The target is a DUF3775 domain-containing protein from Hyphomicrobiales: MAVLPIDSEELSAILLRLRAIMAREENDVPDPGGNPGDDEVSAALQDLPDDLSREEVVEEIEALNDDQQDALVALCWLGRGDYEAQEWESALAMANERHEGSTAEYLLSHPLVPEQIEEGWEMLRESGELE

The starting binder is a nanobody: QVQLQESGGGLVQPGGSLRLSCAASGSISQIRAMGWYRQDPGKGRELVALISENGNIHYAGSVKGRFTISRDNAKNTVYLEMSSLKPEDTAVYYCNAPTLRGDWDPRSFWGQGTQVTVSS

Here is the predicted structure of the unmutated complex.
Amino acid sequence: MAVLPIDSEELSAILLRLRAIMAREENDVPDPGGNPGDDEVSAALQDLPDDLSREEVVEEIEALNDDQQDALVALCWLGRGDYEAQEWESALAMANERHEGSTAEYLLSHPLVPEQIEEGWEMLRESGELE
Amino acid sequence: QVQLQESGGGLVQPGGSLRLSCAASGSISQIRAMGWYRQDPGKGRELVALISENGNIHYAGSVKGRFTISRDNAKNTVYLEMSSLKPEDTAVYYCNAPTLRGDWDPRSFWGQGTQVTVSS
Repeated sequence: MAVLPIDSEELSAILLRLRAIMAREENDVPDPGGNPGDDEVSAALQDLPDDLSREEVVEEIEALNDDQQDALVALCWLGRGDYEAQEWESALAMANERHEGSTAEYLLSHPLVPEQIEEGWEMLRESGELE
Repeated sequence: QVQLQESGGGLVQPGGSLRLSCAASGSISQIRAMGWYRQDPGKGRELVALISENGNIHYAGSVKGRFTISRDNAKNTVYLEMSSLKPEDTAVYYCNAPTLRGDWDPRSFWGQGTQVTVSS
């Protein structure tokens, strides 16, 4: 049986914030074909809402304890299909063994992570593994 | 690629003991943990025990205190010492080796399984 160390309300909030950051960064369009010297600072970073920025999401994830952070990574790997739901403990152990640098930066470097975490969460619920 | 070979299964009376072995070969530098899952017919696999590269050990609640996992790094082999065996421990036991290749390429490798039967 799998036990998530993050409650469903907190996990949903994290996913919403991750999606918002990923959507803004995906909409950035570099202009390498323009004339030299006039590439305005990306409006997406300067236009982020006051109560939501990449740094705030990083801090929110880093405020989670190690078990909670490892669970986010493990959920992502389940949602990618790297593990089956019954392998939850193996995925969690691997997330723990990989603990190099910031988990938040690791997650934010991949734009599909929010969808993958949500899918992993659904896999646990549907398989009957989740307590 | 990682290849896992189990041995040590068999038939035993309740209260008896068995020792399972699992030897890893191939791309073993990618292995970050090794352990055992078991499976009843028609059901999914469940974790029995897992030992990580750092030496952290996890047991399923149903086997804690009765089973001991250990690792011989020189032989790339993991062992499961099973004692006080019960009919409920009857299952196919699979060796498992979670690996990580690069930052984002986790994979899980499995042995072919070894039958453990505890007769009532």

The site is mostly helical. Target Trp77, Tyr83, Ala93, Met94 and Tyr106 offer packing surfaces among charged residues such as Arg80, Glu87, Glu89, Glu97 and Arg98. The nanobody meets them with its framework and its binding loops, CDR1, CDR2 and CDR3. Numbering is sequential along each chain and follows no antibody scheme.

Nothing here is measured: both structures and outcomes are computed predictions. Each step mutates the template, the best binder so far, and is compared with it.

Step 1 models Glu53→Thr, Leu100→Ile and Asp103→Ala, which are predicted to impair binding. In CDR2, threonine removes a negative charge near target Glu97. In CDR3, however, Leu100 packs against target Trp77 and Arg98, and the Asp103 backbone hydrogen-bonds to target Tyr106. The variant has no reliable pose, so its contacts cannot explain the result, and the template stays.

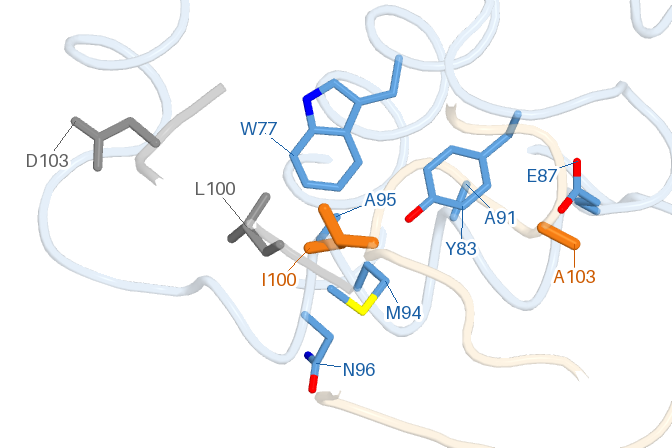
Leu100→Ile and Asp103→Ala overlaid on the template's pose near target Trp77, Tyr83 and Met94, with old side chains gray, new ones orange and target residues blue. The close-ups each come from a single predicted structure, whose polar contacts are dashed; the text counts only contacts that most of the models share.

In step 2, Asn54→Tyr with Ser108→Val makes for a worse predicted binder. Asn54 in CDR2 hydrogen-bonds to target Glu97, and Ser108 in CDR3 to target Glu87. Small donors suit these carboxylates, whereas valine's side chain cannot donate and tyrosine may overreach. This is only inference, since the variant's placement is uncertain.

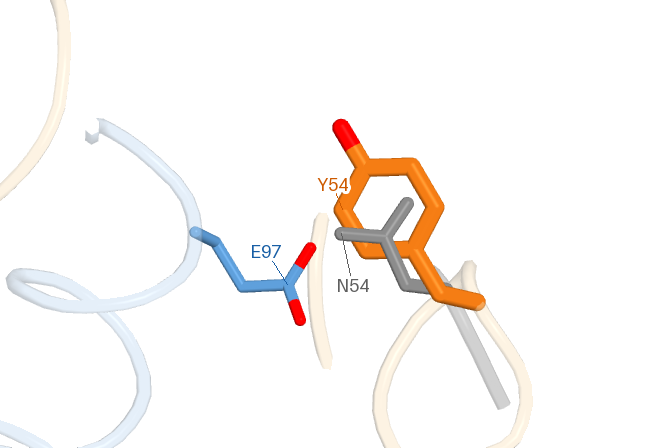
Asn54→Tyr overlaid on the template's pose beside target Glu97.

In step 3, Arg32→Leu with Glu53→Leu is computed to reduce affinity. Arg32 in CDR1 lies against target Met94, a plausible partner for leucine too, yet no dependable pose emerges. Again, removing the acid near target Glu97 is not enough to carry a set of mutations.

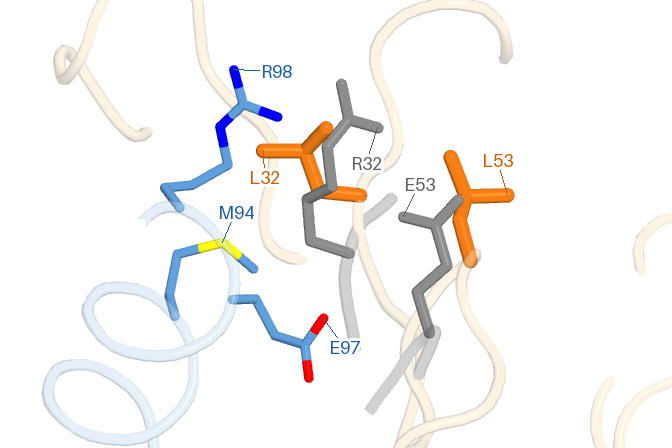
Arg32→Leu and Glu53→Leu with target Met94, Glu97 and Arg98.

Step 4 tries Asn96→Lys and Trp104→Asn in CDR3, and modeled binding weakens. Binder Asn96 hydrogen-bonds to target Ser90, while Trp104 rests on target Cys76, Arg80, Tyr106, His110 and Val113. Asparagine would cover less surface and lysine may fit poorly, but the complex is too uncertain to confirm either idea.

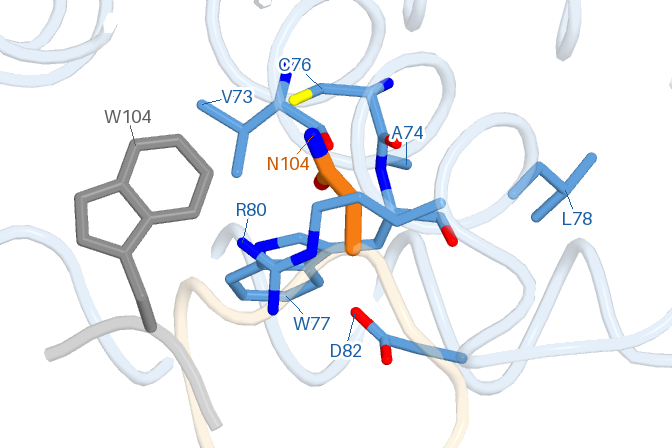
Trp104→Asn overlaid on the template's pose near target Cys76, Trp77 and Arg80.

In step 5, Pro98→Asn with Thr99→Ile makes for a far better predicted binder. In CDR3, Asn98 packs against target Met94 as proline did. Position 99 remains peripheral, grazing target Tyr83 and Met94 before and only Met94 after, and binder Ser108 loses its hydrogen bond to target Glu87. These contacts do not explain the gain, though replacing proline may let the loop settle differently. Both mutations enter the template.

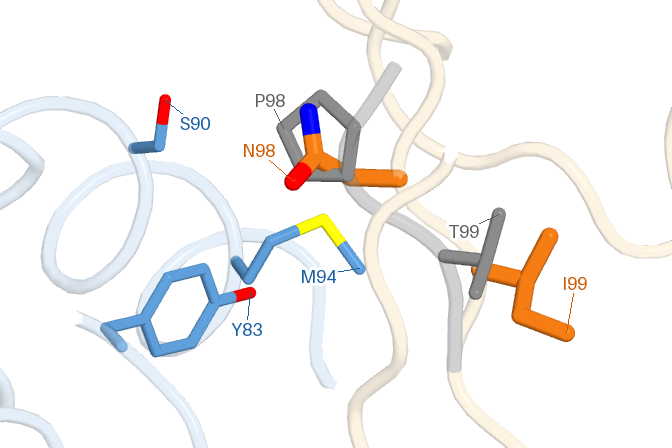
Pro98→Asn and Thr99→Ile with target Tyr83, Ser90 and Met94.

In step 6, Ser52→Tyr with Pro106→Phe is expected to reduce affinity sharply. Ser52 in CDR2 sits against target Glu97, and Pro106 in CDR3 against target Trp77, Asp82 and Tyr83. Aromatic rings may be too bulky to replace these compact residues, although there is no trustworthy pose to show it. The template is unchanged.

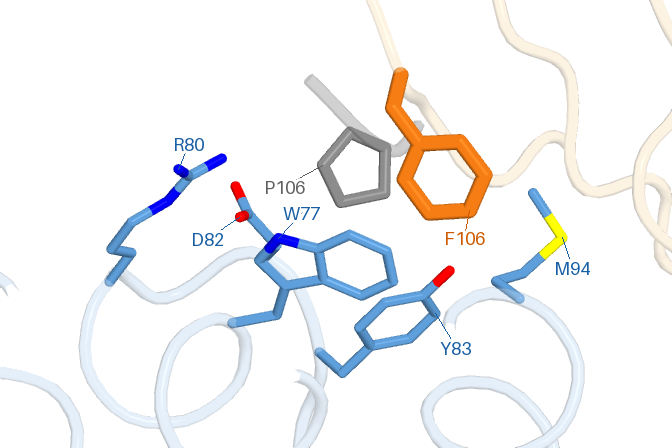
Pro106→Phe overlaid on the template's pose near target Trp77, Asp82 and Tyr83.

Step 7 models Asn98→Asp, Gly102→Leu and Asp103→Leu, which are predicted to impair binding severely. Gly102 has no stable contact, while Asp103 packs and bonds with target Tyr106, close to the like charge of target Glu100. The variant cannot be placed with confidence. A new charge against target Met94 at binder position 98, or the loss of glycine's flexibility, could outweigh any relief from repulsion.

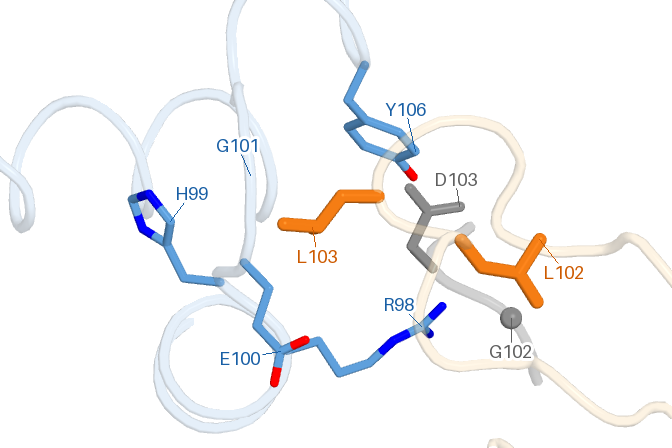
Asp103→Leu and Gly102→Leu with target Arg98, Glu100 and Tyr106.

In step 8, Ser52→Tyr, Asp103→Leu and Asp105→Asn make for a far worse predicted binder. The first two recur from earlier losses, facing target Glu97 and Tyr106 respectively. The third neutralizes a CDR3 acid that only brushes target Arg80. With no clear pose, the cause remains open.

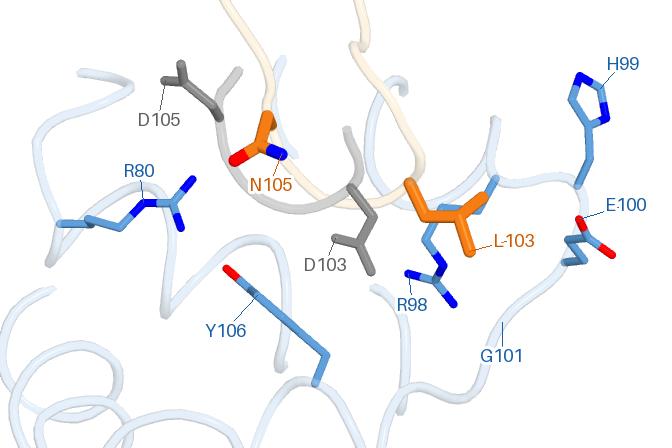
Asp103→Leu and Asp105→Asn with target Arg80, Glu100 and Tyr106.

In step 9, Leu100→Glu with Trp104→Tyr greatly lowers computed affinity. Leu100 offers a nonpolar surface to target Trp77 and Arg98, and Trp104 leans on target Tyr106 and His110. Glutamate could pair with the arginine, but partly burying its charge may cost more than that returns. The new contacts, including those of the smaller ring, are undetermined.

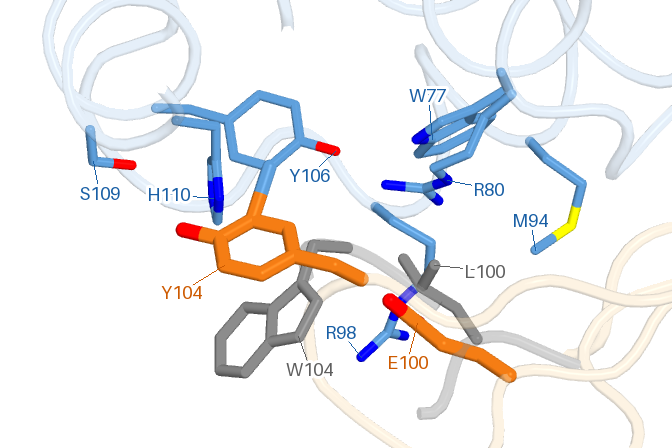
Trp104→Tyr and Leu100→Glu with target Trp77, Arg98, Tyr106 and His110.

Step 10 tries Arg32→Leu, Asn98→Ile and Asp105→Ser, and modeled binding is much weaker. Binder Arg32 and Asn98 both touch target Met94, and in this template Arg32 also hydrogen-bonds to the backbone of target Glu97. Leucine's side chain cannot make that bond, and serine removes a charge near target Arg80. No convincing pose results, so more hydrophobic surface around the methionine seems insufficient here.

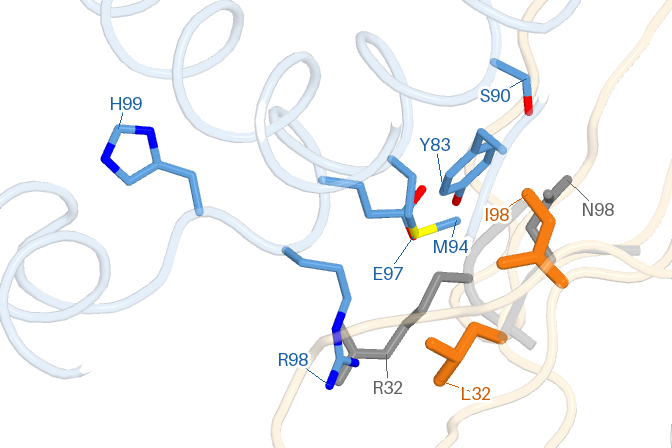
Arg32→Leu and Asn98→Ile with target Tyr83, Met94 and Glu97.

In step 11, Ser52→Leu, Leu100→Phe and Pro106→Arg make for a much poorer predicted binder. Each enlarges a contact residue, the first beside target Glu97 and the others around target Trp77. Crowding is plausible, but the binder's position is too doubtful to tell.

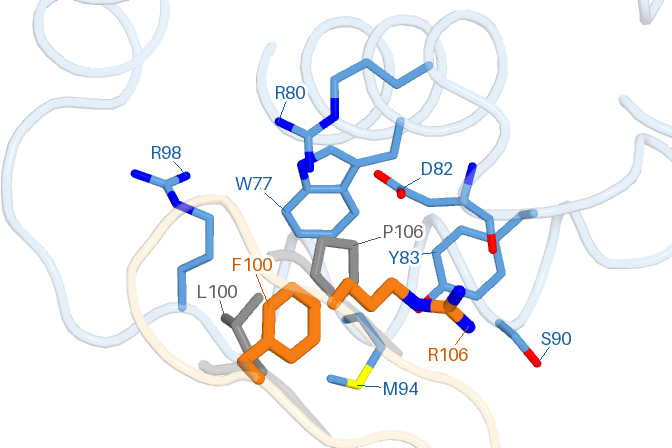
Pro106→Arg and Leu100→Phe overlaid on the template's pose near target Trp77, Asp82, Tyr83 and Arg98.

In step 12, Glu53→Lys with Leu100→Ile is predicted to cut affinity steeply. Reversing the charge near target Glu97 looks attractive, but Lys53 hardly reaches it and forms no salt bridge. Ile100 keeps target Arg98 while trading target Trp77 for Met94. Isoleucine branches closer to the backbone and may fit less well, though either mutation could be responsible. The template is still that of step 5.

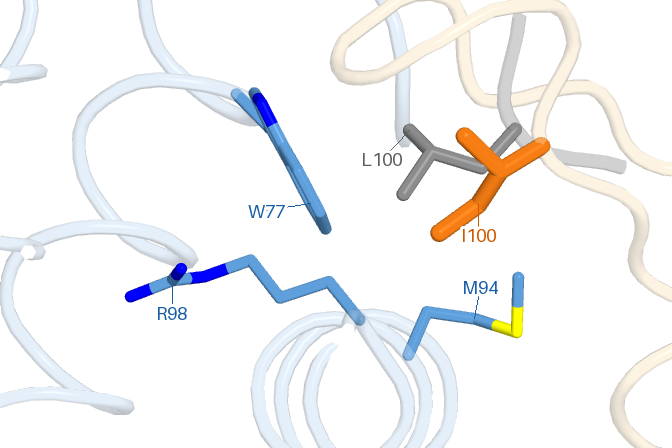
Leu100→Ile with target Trp77, Met94 and Arg98.

Step 13 models Arg32→Lys and Ser52→Gln, which are predicted to enhance binding. Lys32 retains the packing against target Met94 and Glu97 but loses the bond to the latter's backbone. Where Ser52 simply touched target Glu97, Gln52 packs against target Ala93 and Glu97 and hydrogen-bonds to target Asn96, Glu97 and the Ala93 backbone. Its longer reach and amide group probably suit this polar patch, although its effect is not isolated. Nearby, binder Asn56 gains a bond to target Asn96, and the binder's Glu53 backbone to target Glu97. Both mutations are carried forward.

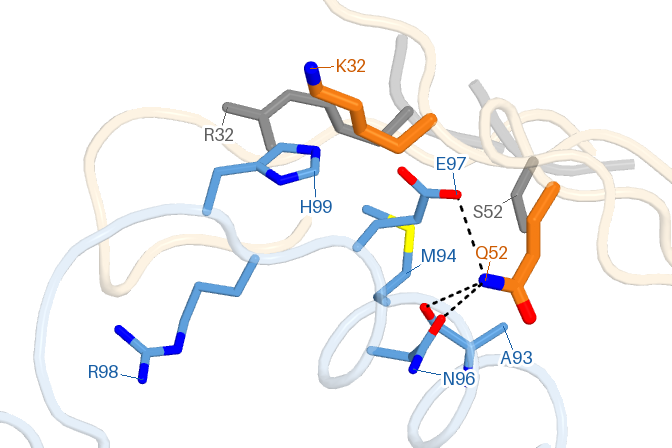
Arg32→Lys and Ser52→Gln with target Ala93, Met94, Asn96 and Glu97.

In step 14, Ala33→Val, Glu53→Ser and Trp104→Gly make for a better predicted binder. In CDR1, Val33 packs against target Ala93 and Met94, where alanine only skimmed the methionine. Ser53 keeps the backbone bond to target Glu97 and replaces a like charge with a side-chain hydrogen bond. Gly104 gives up tryptophan's packing against target Cys76, Arg80 and Tyr106, along with the backbone bond to Arg80.

Elsewhere, binder Leu50 gains contact with target Glu89 and Ser90, and binder Asn98 bonds to target Tyr83, while binder Asn54 loses its bonds to target Asn96 and Glu97. Glycine may help, or the other gains may cover its cost. All three mutations join the template.

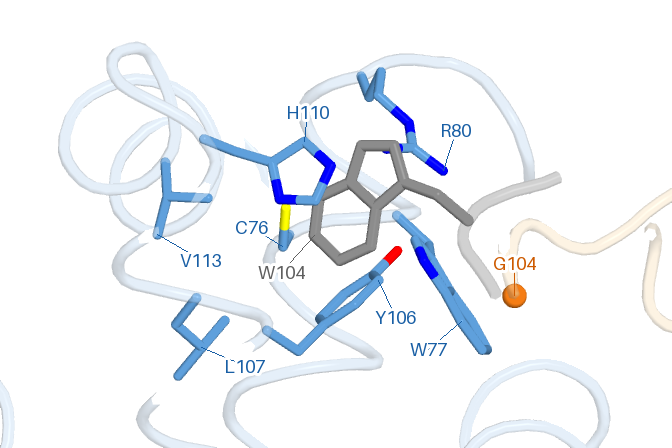
Trp104→Gly with target Cys76, Trp77, Arg80 and Tyr106.

In step 15, Leu100→Ile with Pro106→Leu lowers computed affinity. Position 100 keeps its partners, target Met94 and Arg98, but Leu106 loses target Tyr83. Binder Asp105, which in this template forms a salt bridge with target Arg80 and a hydrogen bond with target Tyr106, loses both. New contacts from binder Gln52 and Gly104 apparently do not compensate. Proline may hold the loop in shape for its neighbor, and the template retains it.

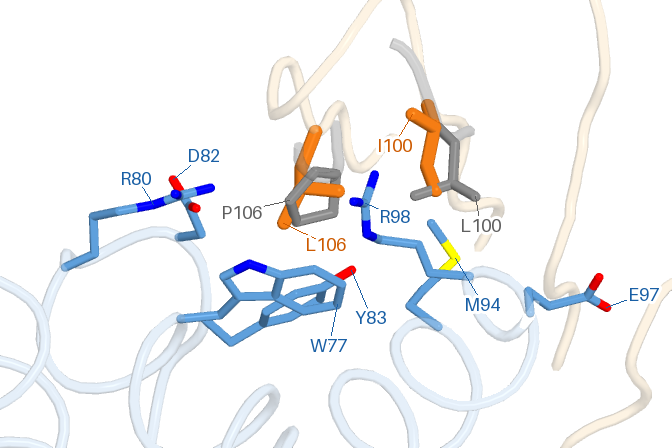
Pro106→Leu and Leu100→Ile with target Trp77, Arg80, Tyr83, Met94 and Arg98.

Step 16 tries Leu50→Phe and Asn98→Asp, and modeled binding suffers greatly. Leu50 in CDR2 fits against target Glu89 and Ser90, where a ring may lack room. Aspartate lacks the amide donor that Asn98 may use with target Tyr83, and it brings charge beside target Met94. No reliable pose distinguishes these explanations, and neither mutation is kept.

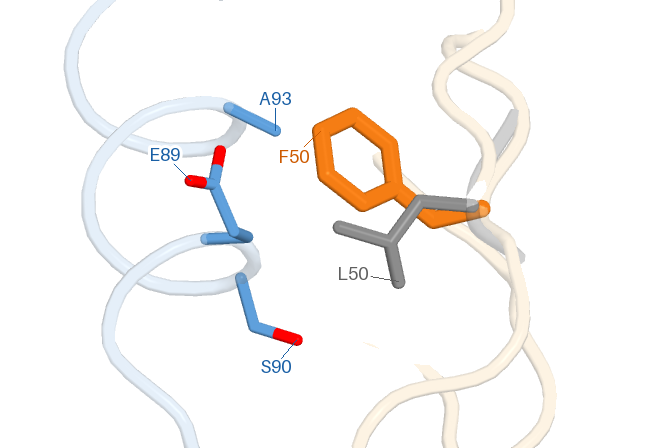
Leu50→Phe overlaid on the template's pose near target Glu89, Ser90 and Ala93.

In step 17, Leu50→Tyr, Gln52→Val and Gly104→Trp make for a far worse predicted binder. The restored tryptophan packs broadly against target Cys76, Arg80, Tyr106, His110 and Val113. In CDR2, however, Tyr50 trades target Ser90 for Ala93, and Val52 loses glutamine's bonds to target Asn96 and Glu97. Binder Ser53 also loses its bonds to target Glu97, and binder His58 its contact with target Glu89. Extensive CDR3 packing seems unable to repay the disruption of CDR2, and the template stands.

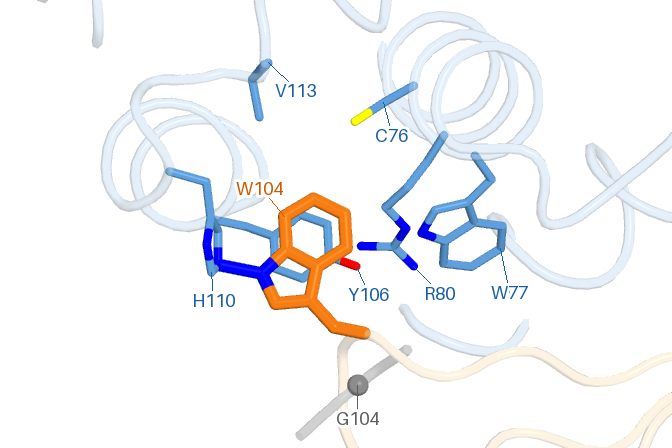
Gly104→Trp with target Cys76, Arg80, Tyr106, His110 and Val113.

The best design overall comes from step 14 and is predicted to bind far better than the start. It carries Arg32→Lys, Ala33→Val, Ser52→Gln, Glu53→Ser, Pro98→Asn, Thr99→Ile and Trp104→Gly, and its interface is modeled with confidence.

Its sequence is: QVQLQESGGGLVQPGGSLRLSCAASGSISQIKVMGWYRQDPGKGRELVALIQSNGNIHYAGSVKGRFTISRDNAKNTVYLEMSSLKPEDTAVYYCNANILRGDGDPRSFWGQGTQVTVSS

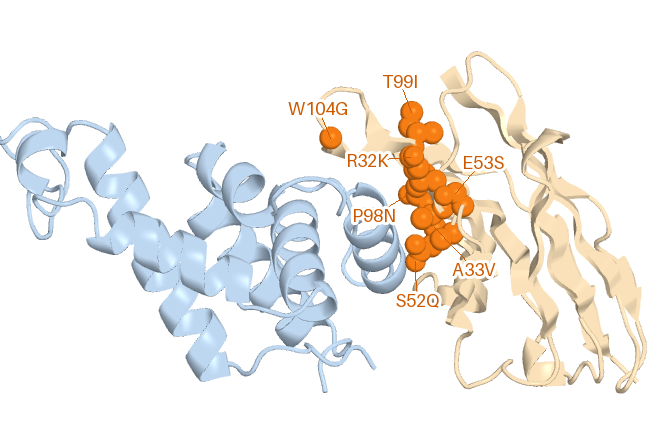
The whole final complex, with the target pale blue, the binder pale orange and side chains that differ from the start as orange spheres.

Because mutations always come in groups, the preference at each position is an inference. The predictions favor neutral hydrogen-bonding side chains, binder Gln52 and Ser53, facing the patch around target Asn96 and Glu97. They favor surrounding target Met94 with binder Lys32, Val33, Asn98 and Leu100, combining aliphatic packing with an amide that bonds to target Tyr83. They also favor a compact Pro106 against target Trp77, Asp82 and Tyr83, beside an acidic Asp105 that pairs with target Arg80. Binder Tyr37, Leu47, Leu50, His58 and Trp110 complete the interface along target Glu87, Glu89 and Ser90, and a large residue at binder position 104 is not required.

In the combinations tried, the predictions disfavor aromatic rings at binder position 50, hydrophobic or aromatic residues at 52, leucine at 32, aspartate or isoleucine at 98, and replacements of Leu100, Asp103 or Pro106.